Biochemist: The target is a DUF2716 domain-containing protein from Streptomyces, with this sequence: MTTTRGQLEWLPEPGTFWHVEASLHFDAVLISRHLGLKVIEHLGDRCGAIICDAWSRMLFFLTPPDSTMGWDERETNACGPSTFVAVPPLGAPEHLLHWAREPDEERLFTEAEALRRAIRQTIAVTLGPRTEHFG

The starting nanobody, numbered sequentially along its chain, is: EVQLVESGGGVVQPGGSLRLSCVASRIFSIGSLMAWYRQTPGNQRDWLATISFFGDTAYADSVKGRFTVSRDNAKNTVYLQMNSLRPEDTALYYCRDELTGYWGQGTLVTVSS

Here is the predicted structure of the unmutated complex.
Amino acid sequence: MTTTRGQLEWLPEPGTFWHVEASLHFDAVLISRHLGLKVIEHLGDRCGAIICDAWSRMLFFLTPPDSTMGWDERETNACGPSTFVAVPPLGAPEHLLHWAREPDEERLFTEAEALRRAIRQTIAVTLGPRTEHFG
Amino acid sequence: EVQLVESGGGVVQPGGSLRLSCVASRIFSIGSLMAWYRQTPGNQRDWLATISFFGDTAYADSVKGRFTVSRDNAKNTVYLQMNSLRPEDTALYYCRDELTGYWGQGTLVTVSS
Repeated sequence: MTTTRGQLEWLPEPGTFWHVEASLHFDAVLISRHLGLKVIEHLGDRCGAIICDAWSRMLFFLTPPDSTMGWDERETNACGPSTFVAVPPLGAPEHLLHWAREPDEERLFTEAEALRRAIRQTIAVTLGPRTEHFG
Repeated sequence: EVQLVESGGGVVQPGGSLRLSCVASRIFSIGSLMAWYRQTPGNQRDWLATISFFGDTAYADSVKGRFTVSRDNAKNTVYLQMNSLRPEDTALYYCRDELTGYWGQGTLVTVSS
């Protein structure tokens, strides 16, 4: 075991942001921050790394490379071949693109089928029986 | 590395309009954040406008209502529409990739009677 073992080659150096071609090291699934926070609750311990775009209020769930082939879940978009994803450094400030959940070698990715199920659960709850919104 | 090339600068009378373009050397990343700045001799570059990949914008007070930033992701291009131009808008205009810090080479706008 060496001191370089376990470093992710696609993580930017401190203080820098990188544009990373999707499908080389990960795929990603985009969802609005509002819905994505609920998806996280459904995933629990299965949740991997998540990028937050504070400007656009979007979350990017990282999934294994090539795991979003044929992705068709409503309210989401997949980032796979022929796309680039902006990746923040660890510790990026929260008003910019930043990690909502930092990459962890033990739980780097959310598995695509677990993510799909969590999204479906979130959508079903959001579009289910009407609720009153008085605060 | 992304290269950025501005164009569309020129000489225009007060009250006129110009549209600047900034073309990127490759497709914009999802999550990218692009901005326009301007600089006069001897001064810092002043931020003017920012636009996210998804079209969310912000403007400096000095240009709000007169300038509009937009983007066409299919053409890897960001635009700055400048209306009601004033002599104080005379400057070198730059686009910038706000995440990576890369600048274009600039395009000159001169507003004079």

Structural biologist: All the structures and binding effects we discuss are computed predictions, not laboratory measurements.

Biochemist: What happens with the binder mutant S29N/F54Y?

Structural biologist: In CDR1, S29 hydrogen-bonds to target H19 and lies against target F84, V85 and A86. In CDR2, F54 rests on target L30, S56 and M58. The mutant ranks far worse and has no reliable placement on the target. Either larger side chain might crowd its site, but their effects cannot be separated.

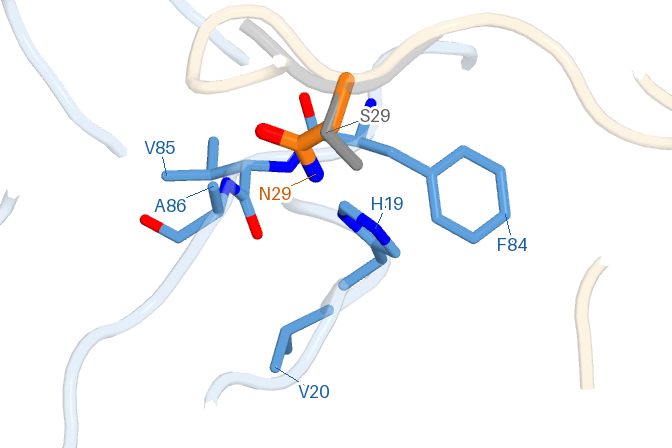
S29N is overlaid on the starting pose near target H19, F84, V85 and A86, with the old side chain gray, the new one orange and the target blue. In every panel, a dashed line is a polar contact in that particular model; the text follows the consensus of the predictions, so the two can differ.

Biochemist: What about D56L/D97L?

Structural biologist: D56 in CDR2 hydrogen-bonds to target S56, and D97 in CDR3 to target H19. The predicted effect is negative. The leucines touch those same partners, with binder L56 also reaching target W55. Elsewhere, binder L99 gains target L96, while binder I30 and T100 lose target C79 and H19, respectively. The added nonpolar contact may not repay the lost hydrogen bonds and packing.

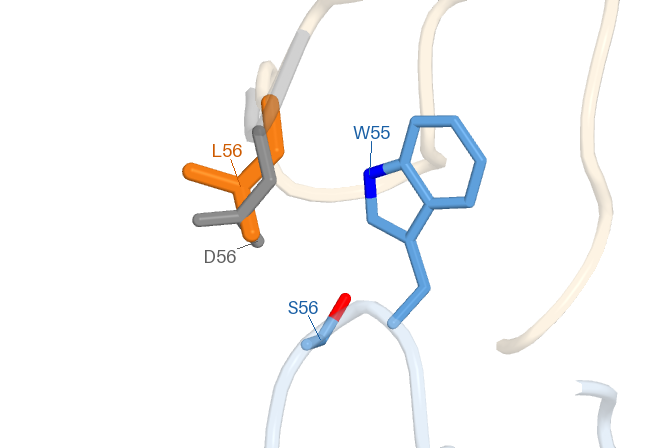
D56L is shown with target W55 and S56.

Biochemist: And D97G on its own?

Structural biologist: This removes the carboxylate that bonds to target H19. The mutant is a much poorer predicted binder, with no dependable pose. Losing that bond is a plausible cause, and glycine may also loosen CDR3.

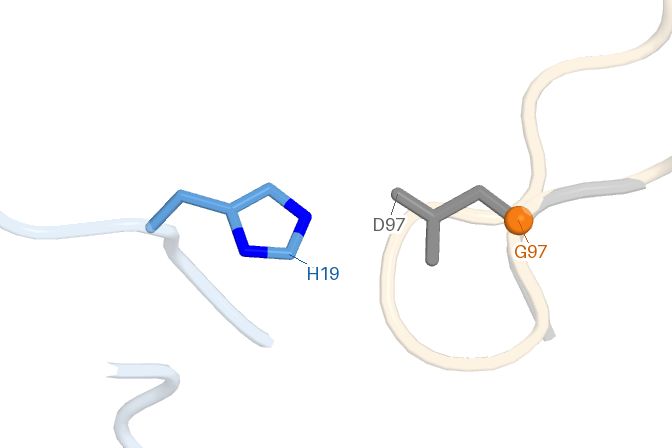
D97G is overlaid on the starting pose beside target H19.

Biochemist: How does S29F/S32T fare?

Structural biologist: Binder S29 sits between target H19 and the strand running from F84 to A86, while binder S32 only grazes target H19 and A86. The pair is far inferior by the score, and its placement is uncertain. A phenyl ring probably needs more room than position 29 offers, though the branched threonine could also interfere.

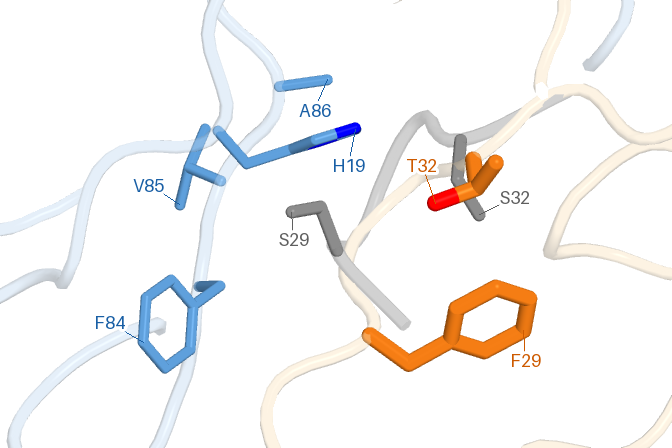
S29F/S32T is overlaid on the starting pose with target H19, F84, V85 and A86.

Biochemist: What does S29A/S52G do?

Structural biologist: Both serines make hydrogen bonds, S29 to target H19 and S52, in CDR2, to target S56. This mutant ranks better and becomes the parent sequence. Binder A29 keeps the packing on target H19, F84, V85 and A86, while G52 just brushes target W55. Both serine bonds disappear, as does the one from binder D56 to target S56. A methyl group may suit the snug, partly nonpolar site at 29, but either edit could supply the gain.

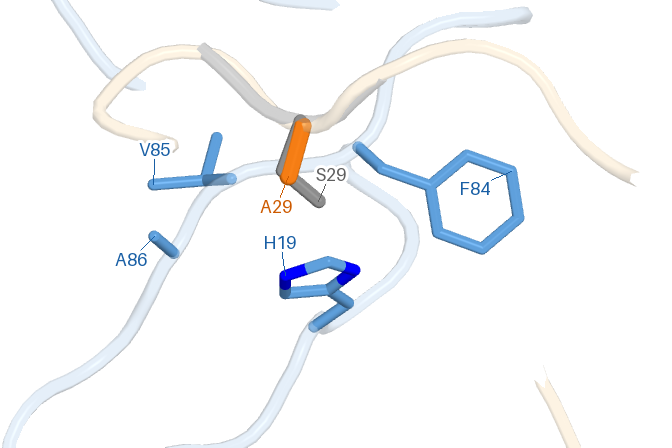
S29A is shown among target H19, F84, V85 and A86.

Biochemist: On that parent sequence, what about G31S/F54Y?

Structural biologist: G31 in CDR1 lightly touches target D53, F60, A86 and L97, and F54 covers target L30, S56 and M58. The pair is predicted to be very harmful, and no clear binding arrangement emerges. Both edits add a hydroxyl near hydrophobic residues, which may be costly. F54Y again comes with another edit, so its own effect is unknown.

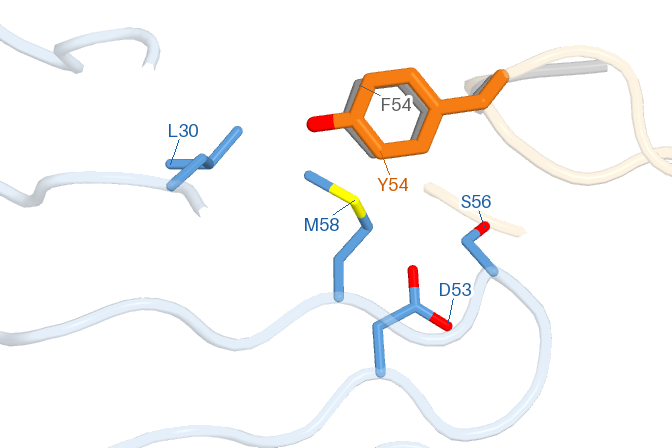
F54Y is overlaid on the parent pose near target L30, D53, S56 and M58.

Biochemist: What comes of S32L?

Structural biologist: In the parent sequence, S32 makes only glancing contact with target A86. The mutant ranks far worse, without a trustworthy pose. Leucine may crowd the target or reshape CDR1, since light contact need not mean spare room.

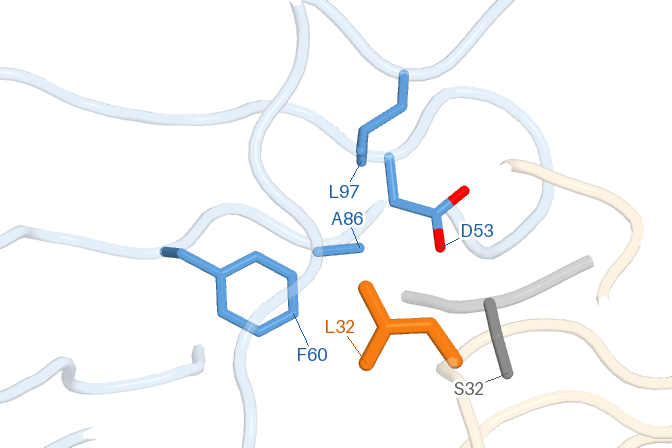
S32L is shown with target D53, F60, A86 and L97.

Biochemist: And I30L/G31A?

Structural biologist: Binder I30 nestles against target L30, F60 and C79, and its backbone hydrogen-bonds to the backbone of target F84 and A86. G31 skims target D53, F60, A86 and L97. The predicted effect is strongly negative, and the binder has no settled position. Altered branching or the extra methyl could disturb that backbone pairing, which demands precise geometry.

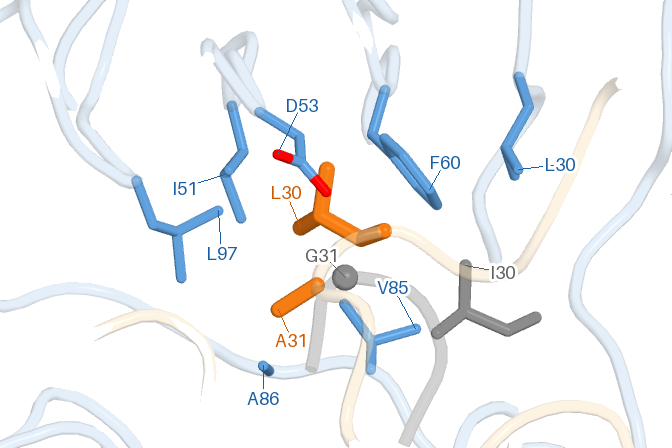
I30L/G31A is shown with target L30, D53, F60, A86 and L97.

Biochemist: How about T57W/D97Y?

Structural biologist: T57 in CDR2 hardly reaches target W55, while D97 bonds to target H19. By the score, the mutant is greatly inferior. Binder W57 still only grazes target W55, and Y97 both hydrogen-bonds to and lies against target H19. Binder F54 loses contact with target S56, but these changes do not explain so large a drop.

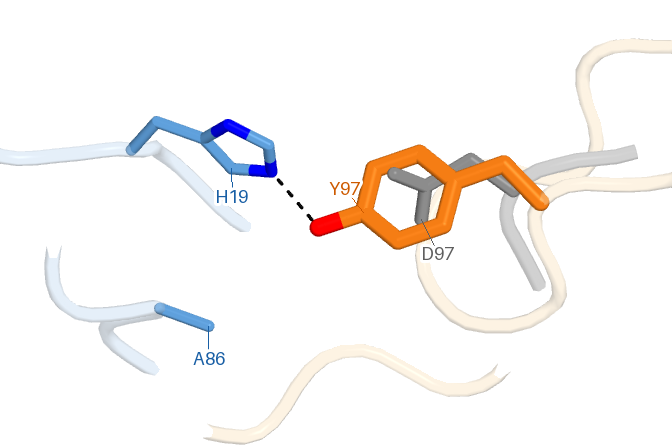
D97Y is shown beside target H19 and A86.

Biochemist: What happens with D56G?

Structural biologist: In the parent sequence, D56 makes a backbone hydrogen bond with target W55. The edit is predicted to be helpful and is carried forward with S29A/S52G. Glycine keeps the same bond, so the contacts offer no explanation. Perhaps it eases the CDR2 backbone geometry or removes a charge that has lost its hydrogen-bond partner.

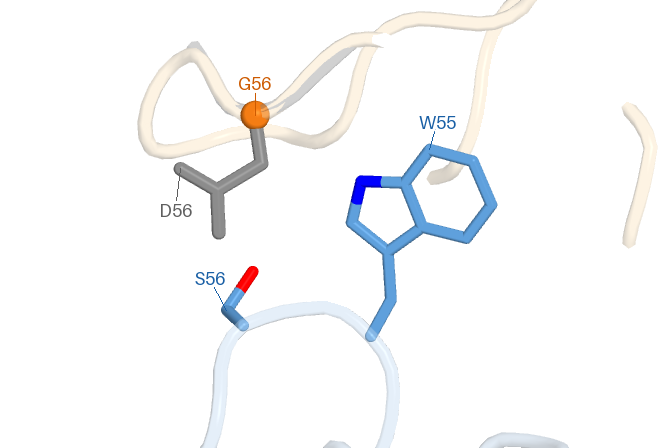
D56G is shown with target W55 and S56.

Biochemist: What does L33S/L99F do?

Structural biologist: L33 in CDR1 leans on target W55, and L99 in CDR3 on target F17 and L97. This is a far poorer predicted binder, with no convincing placement. Serine gives up hydrophobic surface, while phenylalanine may fit badly in the space leucine occupies. Either could account for the loss.

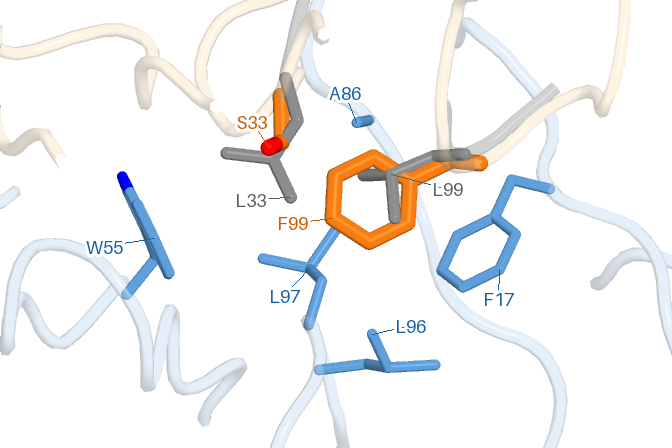
L33S/L99F is shown with target F17, W55, L96 and L97.

Biochemist: And L33A alone?

Structural biologist: That shortens the leucine lying against target W55. The mutant ranks much worse. Alanine makes no consistent contact with the target, suggesting that this position needs a nonpolar side chain long enough to reach the indole ring. That would also fit the mutant containing L33S.

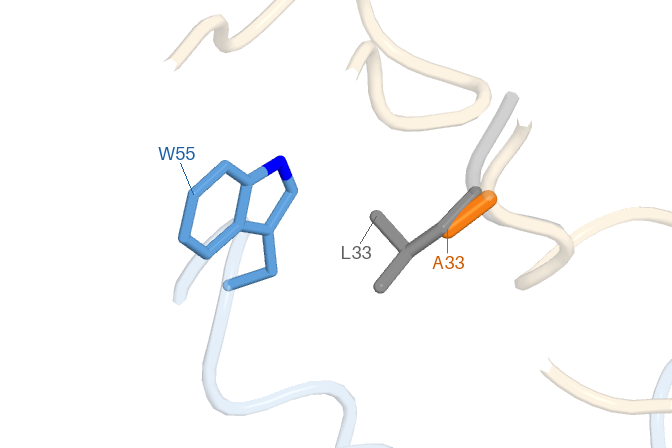
L33A is shown beside target W55.

Biochemist: How does I30R/T50W fare?

Structural biologist: Binder I30 occupies the patch formed by target L30, F60 and C79, and T50 in CDR2 touches target W55. The predicted effect is sharply negative, leaving the pose unresolved. Burying a charge among hydrophobic residues is probably costly, and the new tryptophan could also collide with target W55.

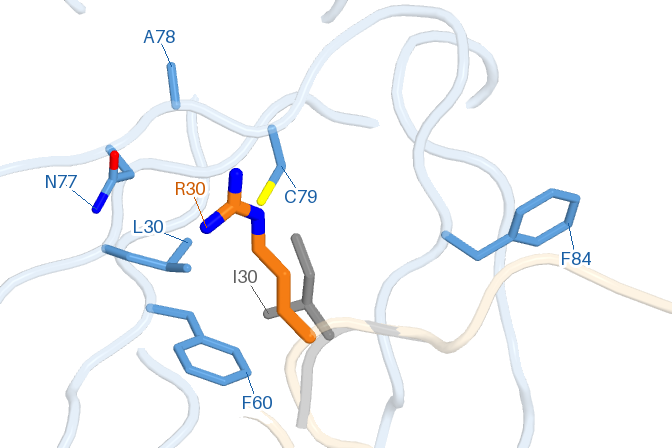
I30R is overlaid on the parent pose near target L30, F60, C79 and F84.

Biochemist: What about G31A by itself?

Structural biologist: G31 is in faint contact with target D53, F60, A86 and L97. The edit is predicted to be highly harmful. The new methyl presses on target D53 and F60, but binder I27 loses target T83 and F84, and binder I30 loses target C79. Even this small addition seems to push CDR1 out of position, consistent with both earlier mutants that replace this glycine.

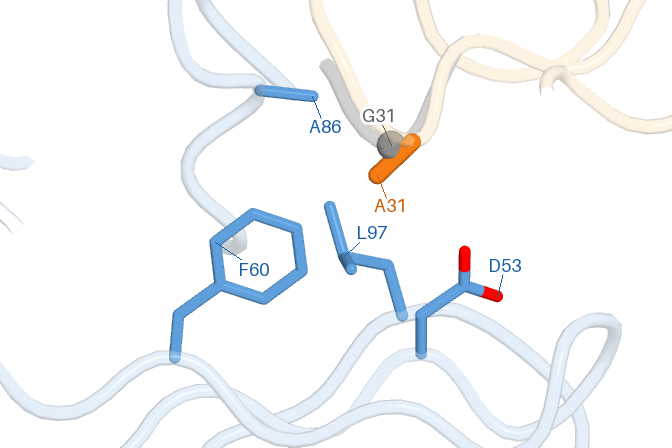
G31A is shown among target D53, F60, A86 and L97.

Biochemist: What comes of T100S?

Structural biologist: T100 in CDR3 rests against target H19. The mutant is inferior by the score. Serine scarcely reaches the histidine, so the loss of nonpolar contact with its ring may be responsible.

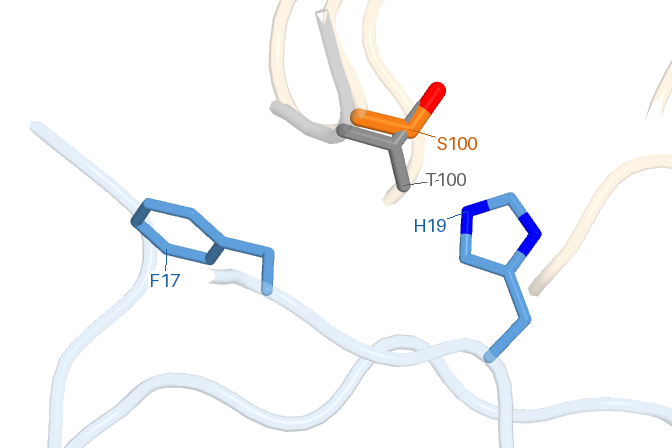
T100S is shown with target F17 and H19.

Biochemist: And I30S/T100Q?

Structural biologist: Binder I30 contacts target L30, F60 and C79, and T100 contacts target H19. This mutant ranks worse. Binder S30 preserves the backbone bonds but packs only against target F60. Q100 touches target F17 and H19, hydrogen-bonding to the histidine and the F17 backbone. Meanwhile, binder R26 loses target F84, binder I27 loses target T83, and binder D97 loses its bond to target H19. The new polar contacts apparently cannot offset those losses.

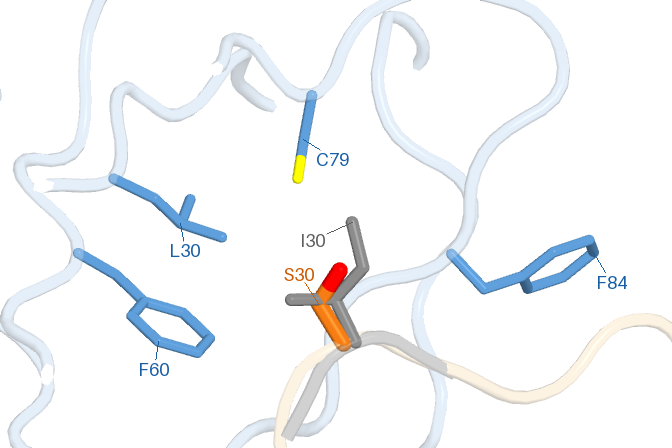
I30S is shown with target L30, F60, C79 and F84.

Biochemist: What happens with I30V/T100A?

Structural biologist: Again, I30 sits on target L30, F60 and C79, and T100 on target H19. The mutant is a better predicted binder and becomes the parent sequence. Binder V30 retains that packing and the backbone bonds to target F84 and A86, while A100 still meets target H19. Smaller nonpolar side chains may make the same contacts with less strain, though neither edit can be credited alone.

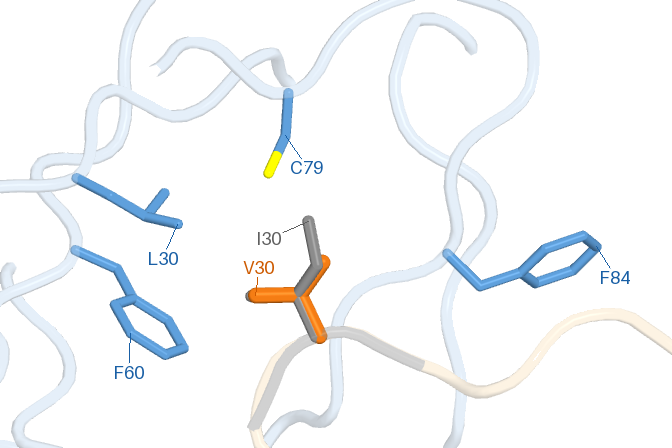
I30V is shown with target L30, F60, C79 and F84.

Biochemist: Which design is best overall?

Structural biologist: The one carrying S29A/I30V/S52G/D56G/T100A ranks far better than the start and has a confidently predicted interface: EVQLVESGGGVVQPGGSLRLSCVASRIFAVGSLMAWYRQTPGNQRDWLATIGFFGGTAYADSVKGRFTVSRDNAKNTVYLQMNSLRPEDTALYYCRDELAGYWGQGTLVTVSS

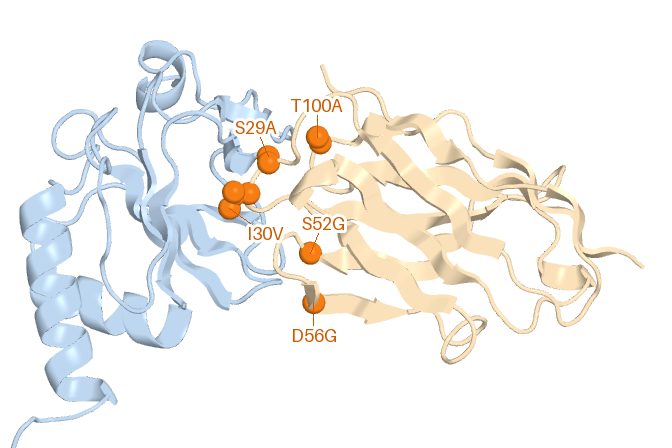
The final complex is shown with the target pale blue, the binder pale orange and the side chains that differ from the start as orange spheres.

Biochemist: So what does this target want from a binder?

Structural biologist: The predictions favor a compact CDR1 paired with the target strand from F84 to A86. That means a small residue such as alanine at binder position 29, valine or isoleucine at 30 against target L30, F60 and C79, glycine at 31, and serine rather than leucine at 32. Binder R26 and I27 add contact around target F84.

At target W55, they favor keeping binder L33, alongside T50 and A58, with glycines at 52 and 56. Target H19 takes hydrogen bonds from binder R26 and D97, and packing from alanine or threonine at 100. Binder F54 covers target L30 and M58, and binder L99 covers target F17 and L97, although neither is edited alone.

The predictions argue against any side chain at binder position 31, shortening L33, replacing D97, or serine at 100. Less directly, because the evidence comes from paired edits, they also disfavor bulk at 29 and polar or charged residues at 30.